# Nanobody mutations against an Enterobacter hormaechei hydrolase

A tryptophan just ahead of the target's first strand was the landmark of this site, which also took in a largely hydrophobic run of strands and their flanking loops. The target was a nitrilase-related carbon-nitrogen hydrolase from Enterobacter hormaechei, and the binder was a 125-residue nanobody. All structures and binding effects here were computed, not measured.

Target sequence: MSRWTIAAAQYAPRHNCVDEHVKHHLHFIAEAASHGCDLVVFPELSLTGPGGTTLPPPPDDLQLAPLLHAAQSRFITVIAGITLQQQKGLALFTPNLSTIWHSTQCNGAGDKPGNDRLTIVD

Starting nanobody: EVQLVESGGGLVQPGGSLRLSCAASGVTSSNNIMGWFRQAPGKGREFVATHLLIFGFYRTNYADSVKGRFTISRDNAGNSVYLQMNSLRAEDTAVYYCLFIEIFIGSTVRIYDYWGQGTQVTVSS

Predicted starting complex, target first:
């Protein structure tokens, strides 16, 4: 019997190192998949970090390829925060091998403490 | 605060059809999941269908028991969800609950769920 289970990753990105952030995301994705989650959602700018006085440049597709492979191999949908041409955006990685880049305005959510954790919503 | 209004339940013969509706008001997030769960007498609440909407992208999922018979959809504004139930069987008899999940993606991820009051679907000859 199918379930629809969501993981919220409370991840505080470090400063502007996409490759390191990708490694952290892979760990959260594996953990969410081990709990049978269908979706894992990361905060805004989780992959590219906050930047300095300007937003970081959009990440290279090659840097993100491991996330697409993880979504495929573990059959889980991933939503992660990136930058898109000087604005905040979302990257989607699905088991169907589609990566969708969107420009988005993040709605003002209250900050939580910067502790890494995984929250599962069933 | 999100409010959900369900409608469309009723009594139907096996093989018949029903269309459930759920209208959400007070929605502030453009990223959300709407869907349906059901609860038969003496059983736990079980997943039926979901419709994920993330900034123009959507994805539907169905329980295996309803694939090919039930279809979930939204209106153009995205604030109402529908469940078209075809080829109904006695095992589909249950109270059907609308689910709405707001997803706020900021410096943290915040997820809030809301449930409707339930609408009875009875499949009987």
């Amino acid at each position: 019997m199918s379930r629809w289970t969501i993981a919220a990753a409370q991840y505080a990105p470090r400063h502007n190192c996409v490759d390191e952030h990708v490694k952290h995301h892979l760990h959260f994705i594996a953990e969410a998949a081990s709990h049978g989650c269908d979706l894992v959602v990361f905060p805004e700018l989780s992959l590219t970090g906050p930047g300095g006085t300007t937003l970081p440049p959009p990440p290279d597709d090659l840097q993100l390829a491991p996330l697409l492979h993880a979504a495929q191999s573990r059959f889980i949908t991933v939503i992660a925060g990136i930058t898109l041409q000087q604005q905040k955006g979302l990257a989607l990685f699905t088991p169907n091998l589609s990566t969708i880049w969107h420009s988005t305005q993040c709605n003002g959510a209250g900050d939580k403490p910067g502790n890494d954790r995984l929250t599962i919503v069933d | 605060e999100v409010q959900l209004v369900e409608s469309g339940g009723g009594l139907v013969q096996p093989g018949g059809s029903l269309r459930l509706s759920c209208a959400a008001s007070g929605v502030t997030s453009s990223n959300n999941i709407m869907g349906w769960f059901r609860q038969a007498p003496g059983k736990g609440r079980e997943f039926v269908a979901t419709h994920l909407l993330i900034f123009g992208f959507y994805r539907t999922n169905y329980a295996d028991s309803v694939k090919g018979r039930f279809t979930i959809s939204r209106d153009n504004a995205g604030n109402s969800v529908y469940l078209q139930m075809n080829s109904l069987r006695a095992e589909d008899t249950a109270v059907y609950y609308c689910l709405f999940i707001e997803i706020f993606i900021g410096s943290t991820v915040r997820i809030y769920d809301y449930w409707g009051q339930g609408t009875q679907v009875t499949v009987s000859s």

Numbering runs sequentially along each chain, without an antibody scheme. Each variant was made from and compared with the reference, meaning the best design up to that point. Mutations were always in the nanobody.

## 1. Tyr112 to Ile

When Tyr112 to Ile was modeled, the stability of the complex was essentially unaffected. Neither side chain at this CDR3 position touched the target consistently, which probably explained the indifference. Nanobody Phe57 picked up a contact with target His102, but the starting design remained the reference.

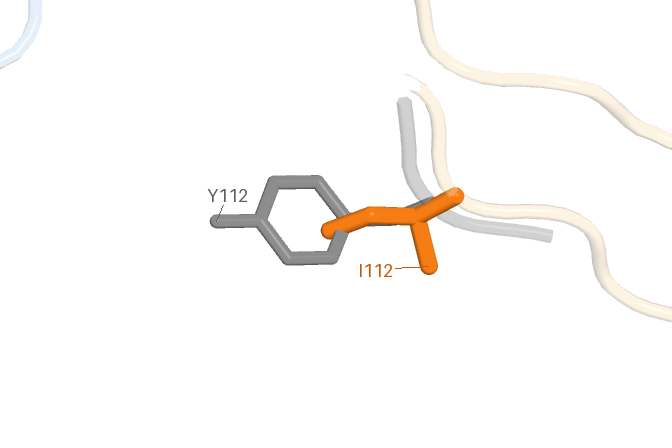
Tyr112 to Ile, with the old side chain gray and the new one orange; target residues, blue in the close-ups, were too distant to draw here. Each close-up shows one of several predicted models, with close polar atoms joined by dashes; the text follows the consensus of the predictions, so the two can differ.

## 2. Gly106 to Pro

Computationally, the binder carrying Gly106 to Pro bound very unfavorably compared with the reference, and the mutation was dropped. This CDR3 glycine had formed a backbone-to-backbone hydrogen bond with target Glu44, whereas the variant could not be placed reliably. Proline lacks an amide hydrogen and restricts the backbone, either of which could have disrupted the pairing.

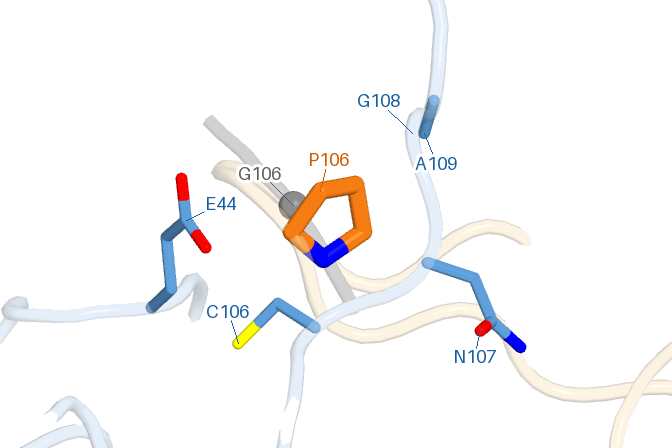
Gly106 to Pro, laid onto the earlier pose near target Glu44 and Cys106 through Ala109.

## 3. Gly106 to Leu

The Gly106 to Leu variant's affinity was estimated to be far lower than the reference's, so glycine stayed. Again no dependable binding geometry emerged. Leucine keeps its amide hydrogen, which suggested that the position also needed glycine's small size or conformational freedom beside target Glu44.

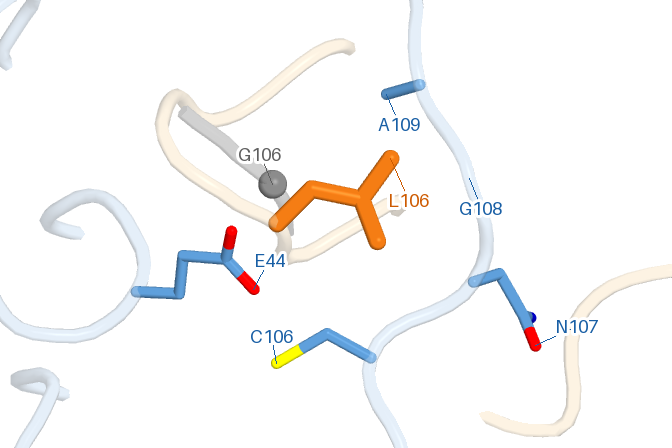
Gly106 to Leu, superimposed on the earlier pose beside target Glu44 and Cys106 through Ala109.

## 4. Ile33 to Leu, Leu52 to Gly and Phe57 to Asn

Modeling Ile33 to Leu, Leu52 to Gly and Phe57 to Asn together greatly destabilized the complex, and none was kept. In CDR1, Ile33 had packed against target Trp4 and Ile6. In CDR2, Leu52 had grazed target Leu39 and Phe57 had rested on target Leu92. The variant had no trustworthy pose. Lost hydrophobic surface was a plausible cause, though no single mutation could be blamed.

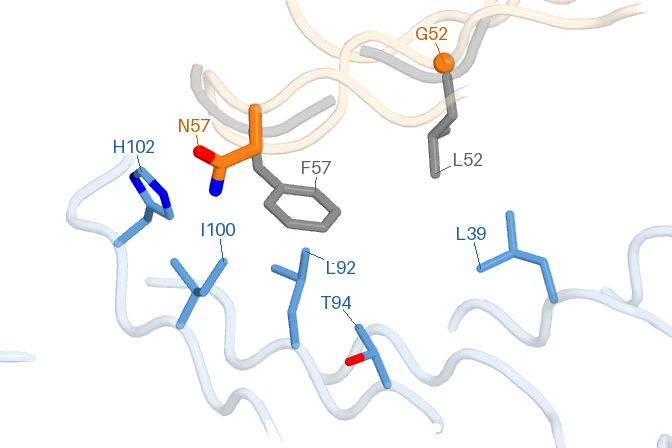
Phe57 to Asn and Leu52 to Gly, overlaid on the earlier pose with target Leu39, Leu92, Thr94, Ile100 and His102.

## 5. Phe55 to Met

The binder carrying Phe55 to Met was computed to bind more favorably than the reference, and replaced it. The CDR2 phenylalanine had packed only on target Ser103. Methionine reached target Leu90, Ala91, Leu92, Trp101, His102 and Ser103, with a backbone hydrogen bond to Trp101. Its flexible chain probably fitted these strands better than a rigid ring. Nanobody Ile103 also gained packing on target Val41.

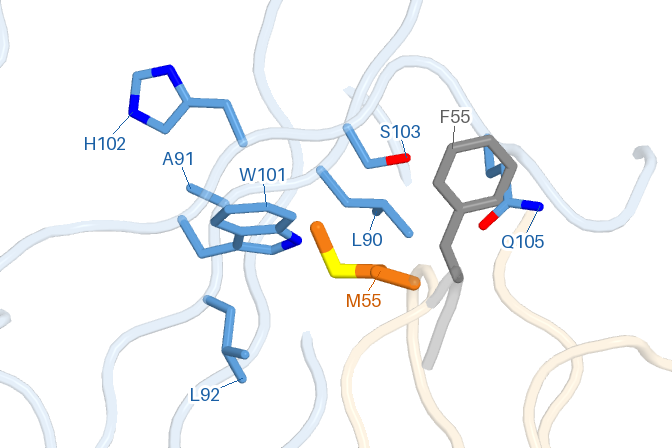
Phe55 to Met among target Leu90 through Leu92, Trp101 through Ser103, and Gln105.

## 6. Ile105 to Lys

The Ile105 to Lys variant's estimated affinity fell far below the reference's, and isoleucine was retained. This CDR3 residue had sat against target Val41, Pro43 and Leu90. With lysine, the binder's placement became uncertain, probably because a charge was costly to bury in that nonpolar patch.

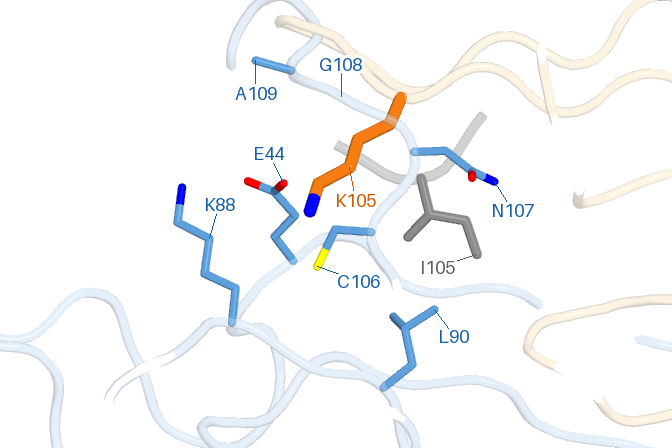
Ile105 to Lys, laid onto the earlier pose near target Glu44, Lys88 and Leu90.

## 7. Ile54 to Pro

When Ile54 to Pro was modeled, the complex was severely destabilized, so the reference stood. The isoleucine had packed on target Ile79, and the variant yielded no reliable arrangement. Proline may have both shortened that hydrophobic reach and distorted CDR2 next to Met55.

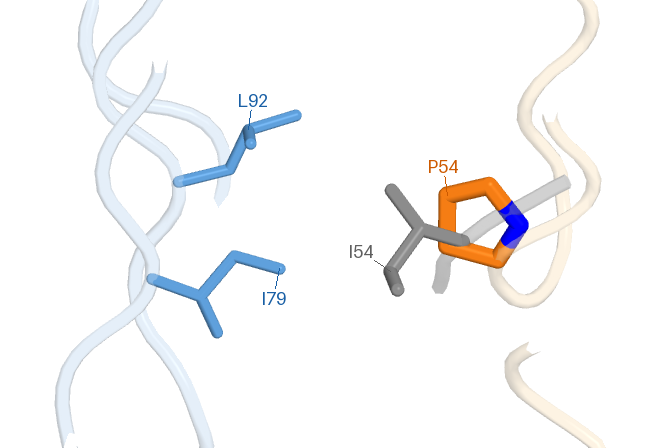
Ile54 to Pro, superimposed on the earlier pose with target Ile79 and Leu92.

## 8. Phe57 to Trp, Arg59 to Ala and Phe104 to Ile

Computationally, the binder carrying Phe57 to Trp, Arg59 to Ala and Phe104 to Ile bound favorably compared with the reference, and all three were carried forward. In CDR2, Phe57 had touched target Leu92 and Leu97, while the larger tryptophan covered Leu92, Thr94 and Trp101. Ala59 gave up arginine's hydrogen bond and packing with target Asn96. In CDR3, Phe104 had only brushed target Asn107, and isoleucine made no lasting contact.

Elsewhere, nanobody Ser107 gained a backbone hydrogen bond to target Glu44, while Met55 lost target Ala91 and framework Asn61 lost target Trp4. The broader ring might have helped, but its contribution was not isolated.

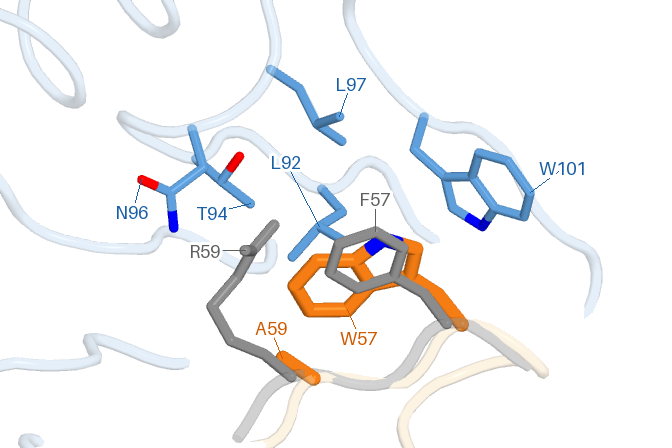
Phe57 to Trp and Arg59 to Ala near target Leu92, Thr94, Asn96, Leu97 and Trp101.

## 9. Ala59 to Arg

The Ala59 to Arg variant's affinity was estimated to be close to the reference's, and alanine stayed. Arginine restored the hydrogen bond to target Asn96, while nanobody Ser107 lost its bond to target Glu44. This reversal suggested that the previous gain came from position 57, position 104 or both.

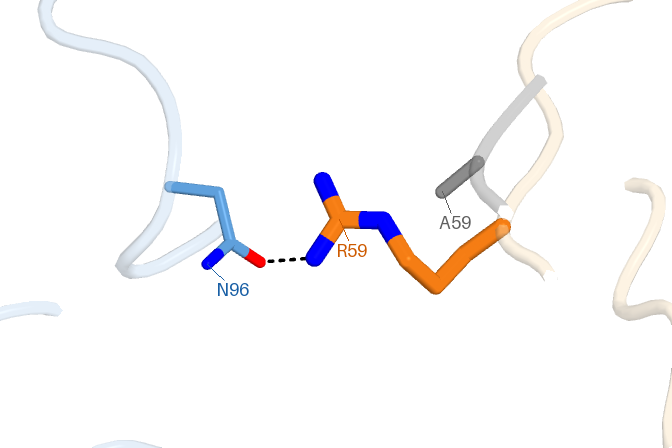
Ala59 to Arg beside target Asn96.

## 10. Ile101 to Arg

Modeling Ile101 to Arg stabilized the complex, making this variant the reference. The CDR3 isoleucine had packed on target Ile6, whereas arginine hydrogen-bonded to the backbone of target Trp4. Nanobody Met55 also regained target Ala91. The new bond probably helped, and the positive charge may have suited nearby target Asp122, although no salt bridge was seen.

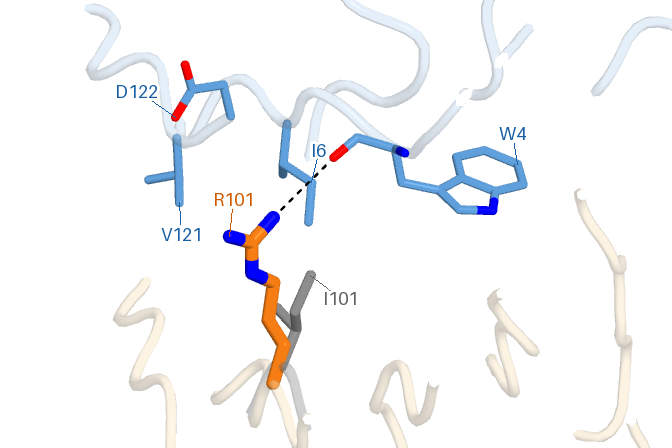
Ile101 to Arg with target Trp4, Ile6, Val121 and Asp122.

## 11. Leu52 to Phe, Arg101 to Leu and Ile105 to Leu

With Leu52 to Phe, Arg101 to Leu and Ile105 to Leu, computed binding was far less favorable than the reference's, and the set was discarded. Phe52 extended leucine's contact with target Trp4 to Leu39, Thr77 and Ile79. Leu101 traded the hydrogen bond to target Trp4 for packing on Ile6. Leu105 kept target Val41, Leu90 and a backbone hydrogen bond to Gln105, but lost Pro43.

The binder shifted, separating its Met55, Ala59 and Ile111 from target Ala91, Trp4 and Ile6, respectively. Crowding at position 52 and the missing arginine were both possible causes.

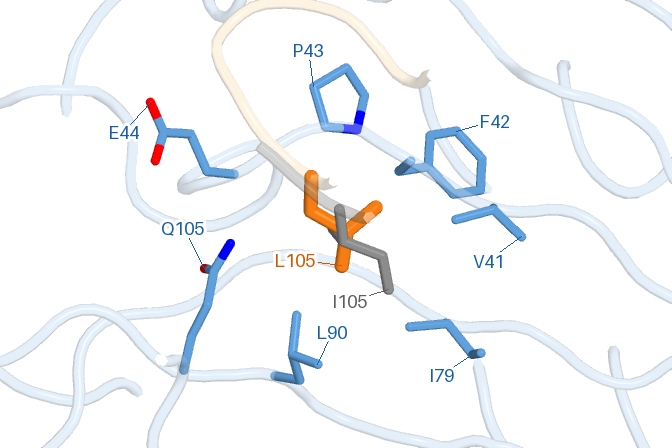
Ile105 to Leu near target Val41 through Glu44, Ile79, Leu90 and Gln105.

## 12. Trp57 to Tyr, Arg101 to Lys and Ile105 to Leu

The variant combining Trp57 to Tyr, Arg101 to Lys and Ile105 to Leu had an estimated affinity near that of the reference, which stood. In the reference, Trp57 packed steadily only on target Leu92. Tyrosine added Thr94, Asn96, Leu97 and Trp101, and hydrogen-bonded to Asn96. Lys101 kept the charge but lost the bond to target Trp4, merely skimming Ile6, Val121 and Asp122. Leu105 exchanged target Pro43 for Ile79, and nanobody Thr108 met target Lys112. Gains and losses may have canceled.

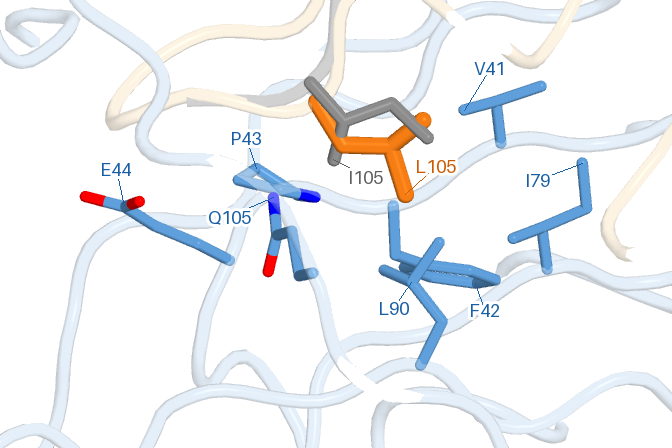
Ile105 to Leu with target Val41, Phe42, Pro43, Glu44, Ile79, Leu90 and Gln105.

## 13. Ile105 to Leu, Gly106 to Asn and Arg110 to Lys

When Ile105 to Leu, Gly106 to Asn and Arg110 to Lys were modeled together, the complex was strongly destabilized, and the set was rejected. Leu105 lost target Pro43 and the bond to target Gln105, although Asn106 preserved the backbone pairing with target Glu44. Arg110 had lightly touched target Gly110 and Asp111, and lysine grazed only Asp111. Nanobody Met55 lost target Ala91 and Leu92. Given the earlier results at position 106, replacing glycine was a likely but unproven cause.

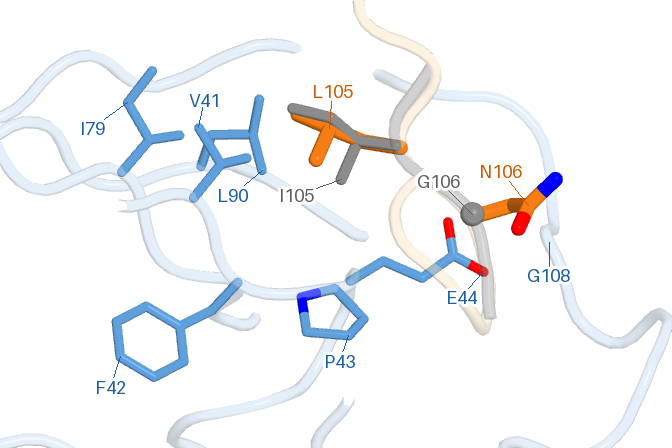
Ile105 to Leu and Gly106 to Asn near target Val41 through Glu44, Ile79, Leu90 and Gly108.

## 14. Arg101 to Asp

Computationally, the binder carrying Arg101 to Asp bound much less favorably than the reference, so arginine stayed. No credible pose was obtained. The short aspartate could not be expected to donate arginine's hydrogen bond to target Trp4, and target Asp122 may have repelled it.

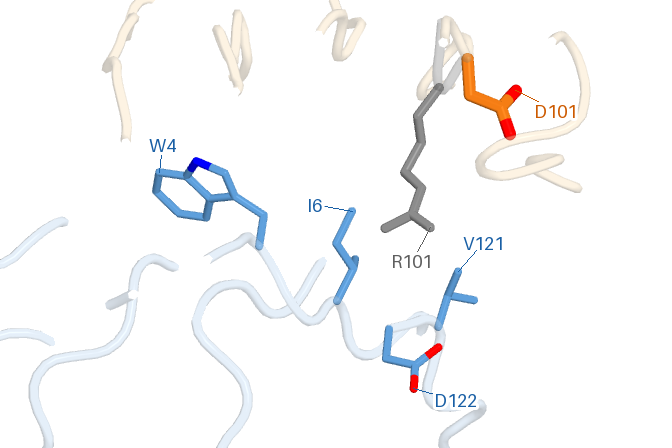
Arg101 to Asp, overlaid on the earlier pose with target Trp4, Ile6, Val121 and Asp122.

## 15. Arg110 to His

The Arg110 to His variant's affinity was estimated to be about the same as the reference's, and it was not adopted. Histidine kept a glancing contact with target Gly110 and lost the one with Asp111. This CDR3 side chain appeared peripheral to the interface.

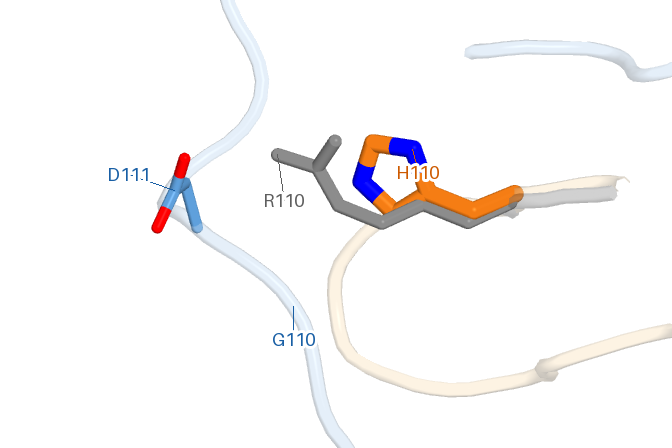
Arg110 to His beside target Gly110 and Asp111.

## 16. Ile111 to Val

Modeling Ile111 to Val left the complex about as stable as before, and the reference was unchanged. Both CDR3 side chains packed on target Ile6 and Val121, so the smaller branched residue apparently sufficed. Nanobody Arg101 also gained contact with target Ile6.

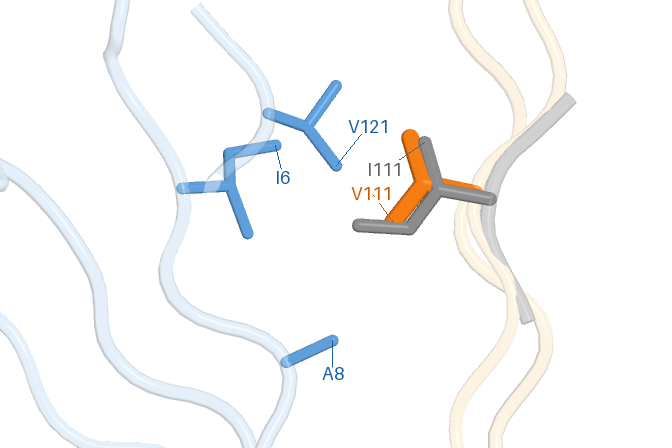
Ile111 to Val against target Ile6, Ala8 and Val121.

## 17. Ile54 to Leu

The binder carrying Ile54 to Leu was computed to bind comparably to the reference and did not replace it. Leucine kept target Ile79 and added Leu39, while nanobody Ile105 also reached Ile79. Similar hydrophobic bulk seemed adequate, and the extra contacts brought no clear benefit.

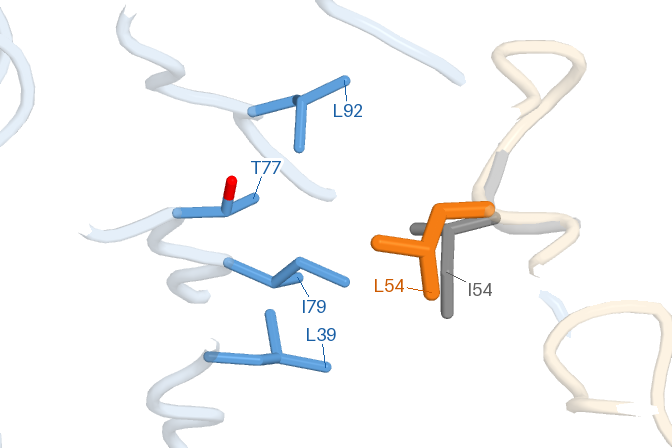
Ile54 to Leu among target Leu39, Thr77, Ile79 and Leu92.

## The best design and what the predictions favored

Variant 10 was the best overall, carrying Phe55 to Met, Phe57 to Trp, Arg59 to Ala, Ile101 to Arg and Phe104 to Ile. It was predicted to bind far better than the starting design, with a confidently modeled interface.

Final nanobody: EVQLVESGGGLVQPGGSLRLSCAASGVTSSNNIMGWFRQAPGKGREFVATHLLIMGWYATNYADSVKGRFTISRDNAGNSVYLQMNSLRAEDTAVYYCLFREIIIGSTVRIYDYWGQGTQVTVSS

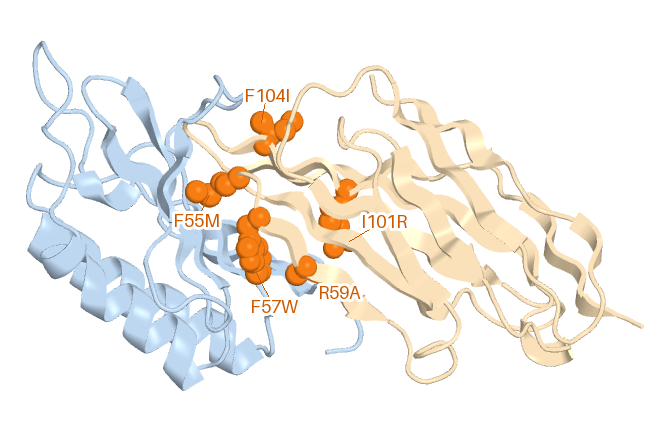
The final complex, with the target pale blue, the nanobody pale orange and side chains differing from the start as orange spheres.

The predictions favored hydrophobic coverage of the target's strands. In CDR2, that meant isoleucine or leucine at 54 against target Ile79, flexible methionine at 55 between target Leu90 and Ser103, and an aromatic ring at 57 over target Leu92. In CDR3, branched side chains at 103, 105, 109 and 111 covered the surface formed by target Ile6, Ala8, Val41 through Pro43, Leu90 and Val121, although 103 and 109 were never varied.

Around target Trp4, nanobody Ile33, Leu52 and Ala59 supplied packing, and arginine was preferred at 101 for its apparent reach to the backbone. Glycine was favored at 106, paired with target Glu44. Positions 59, 110 and 112 tolerated the substitutions tried singly.

The predictions argued against proline at 54, lysine at 105, aspartate at 101 and any tested replacement of Gly106, and they did not reward extra contacts in themselves.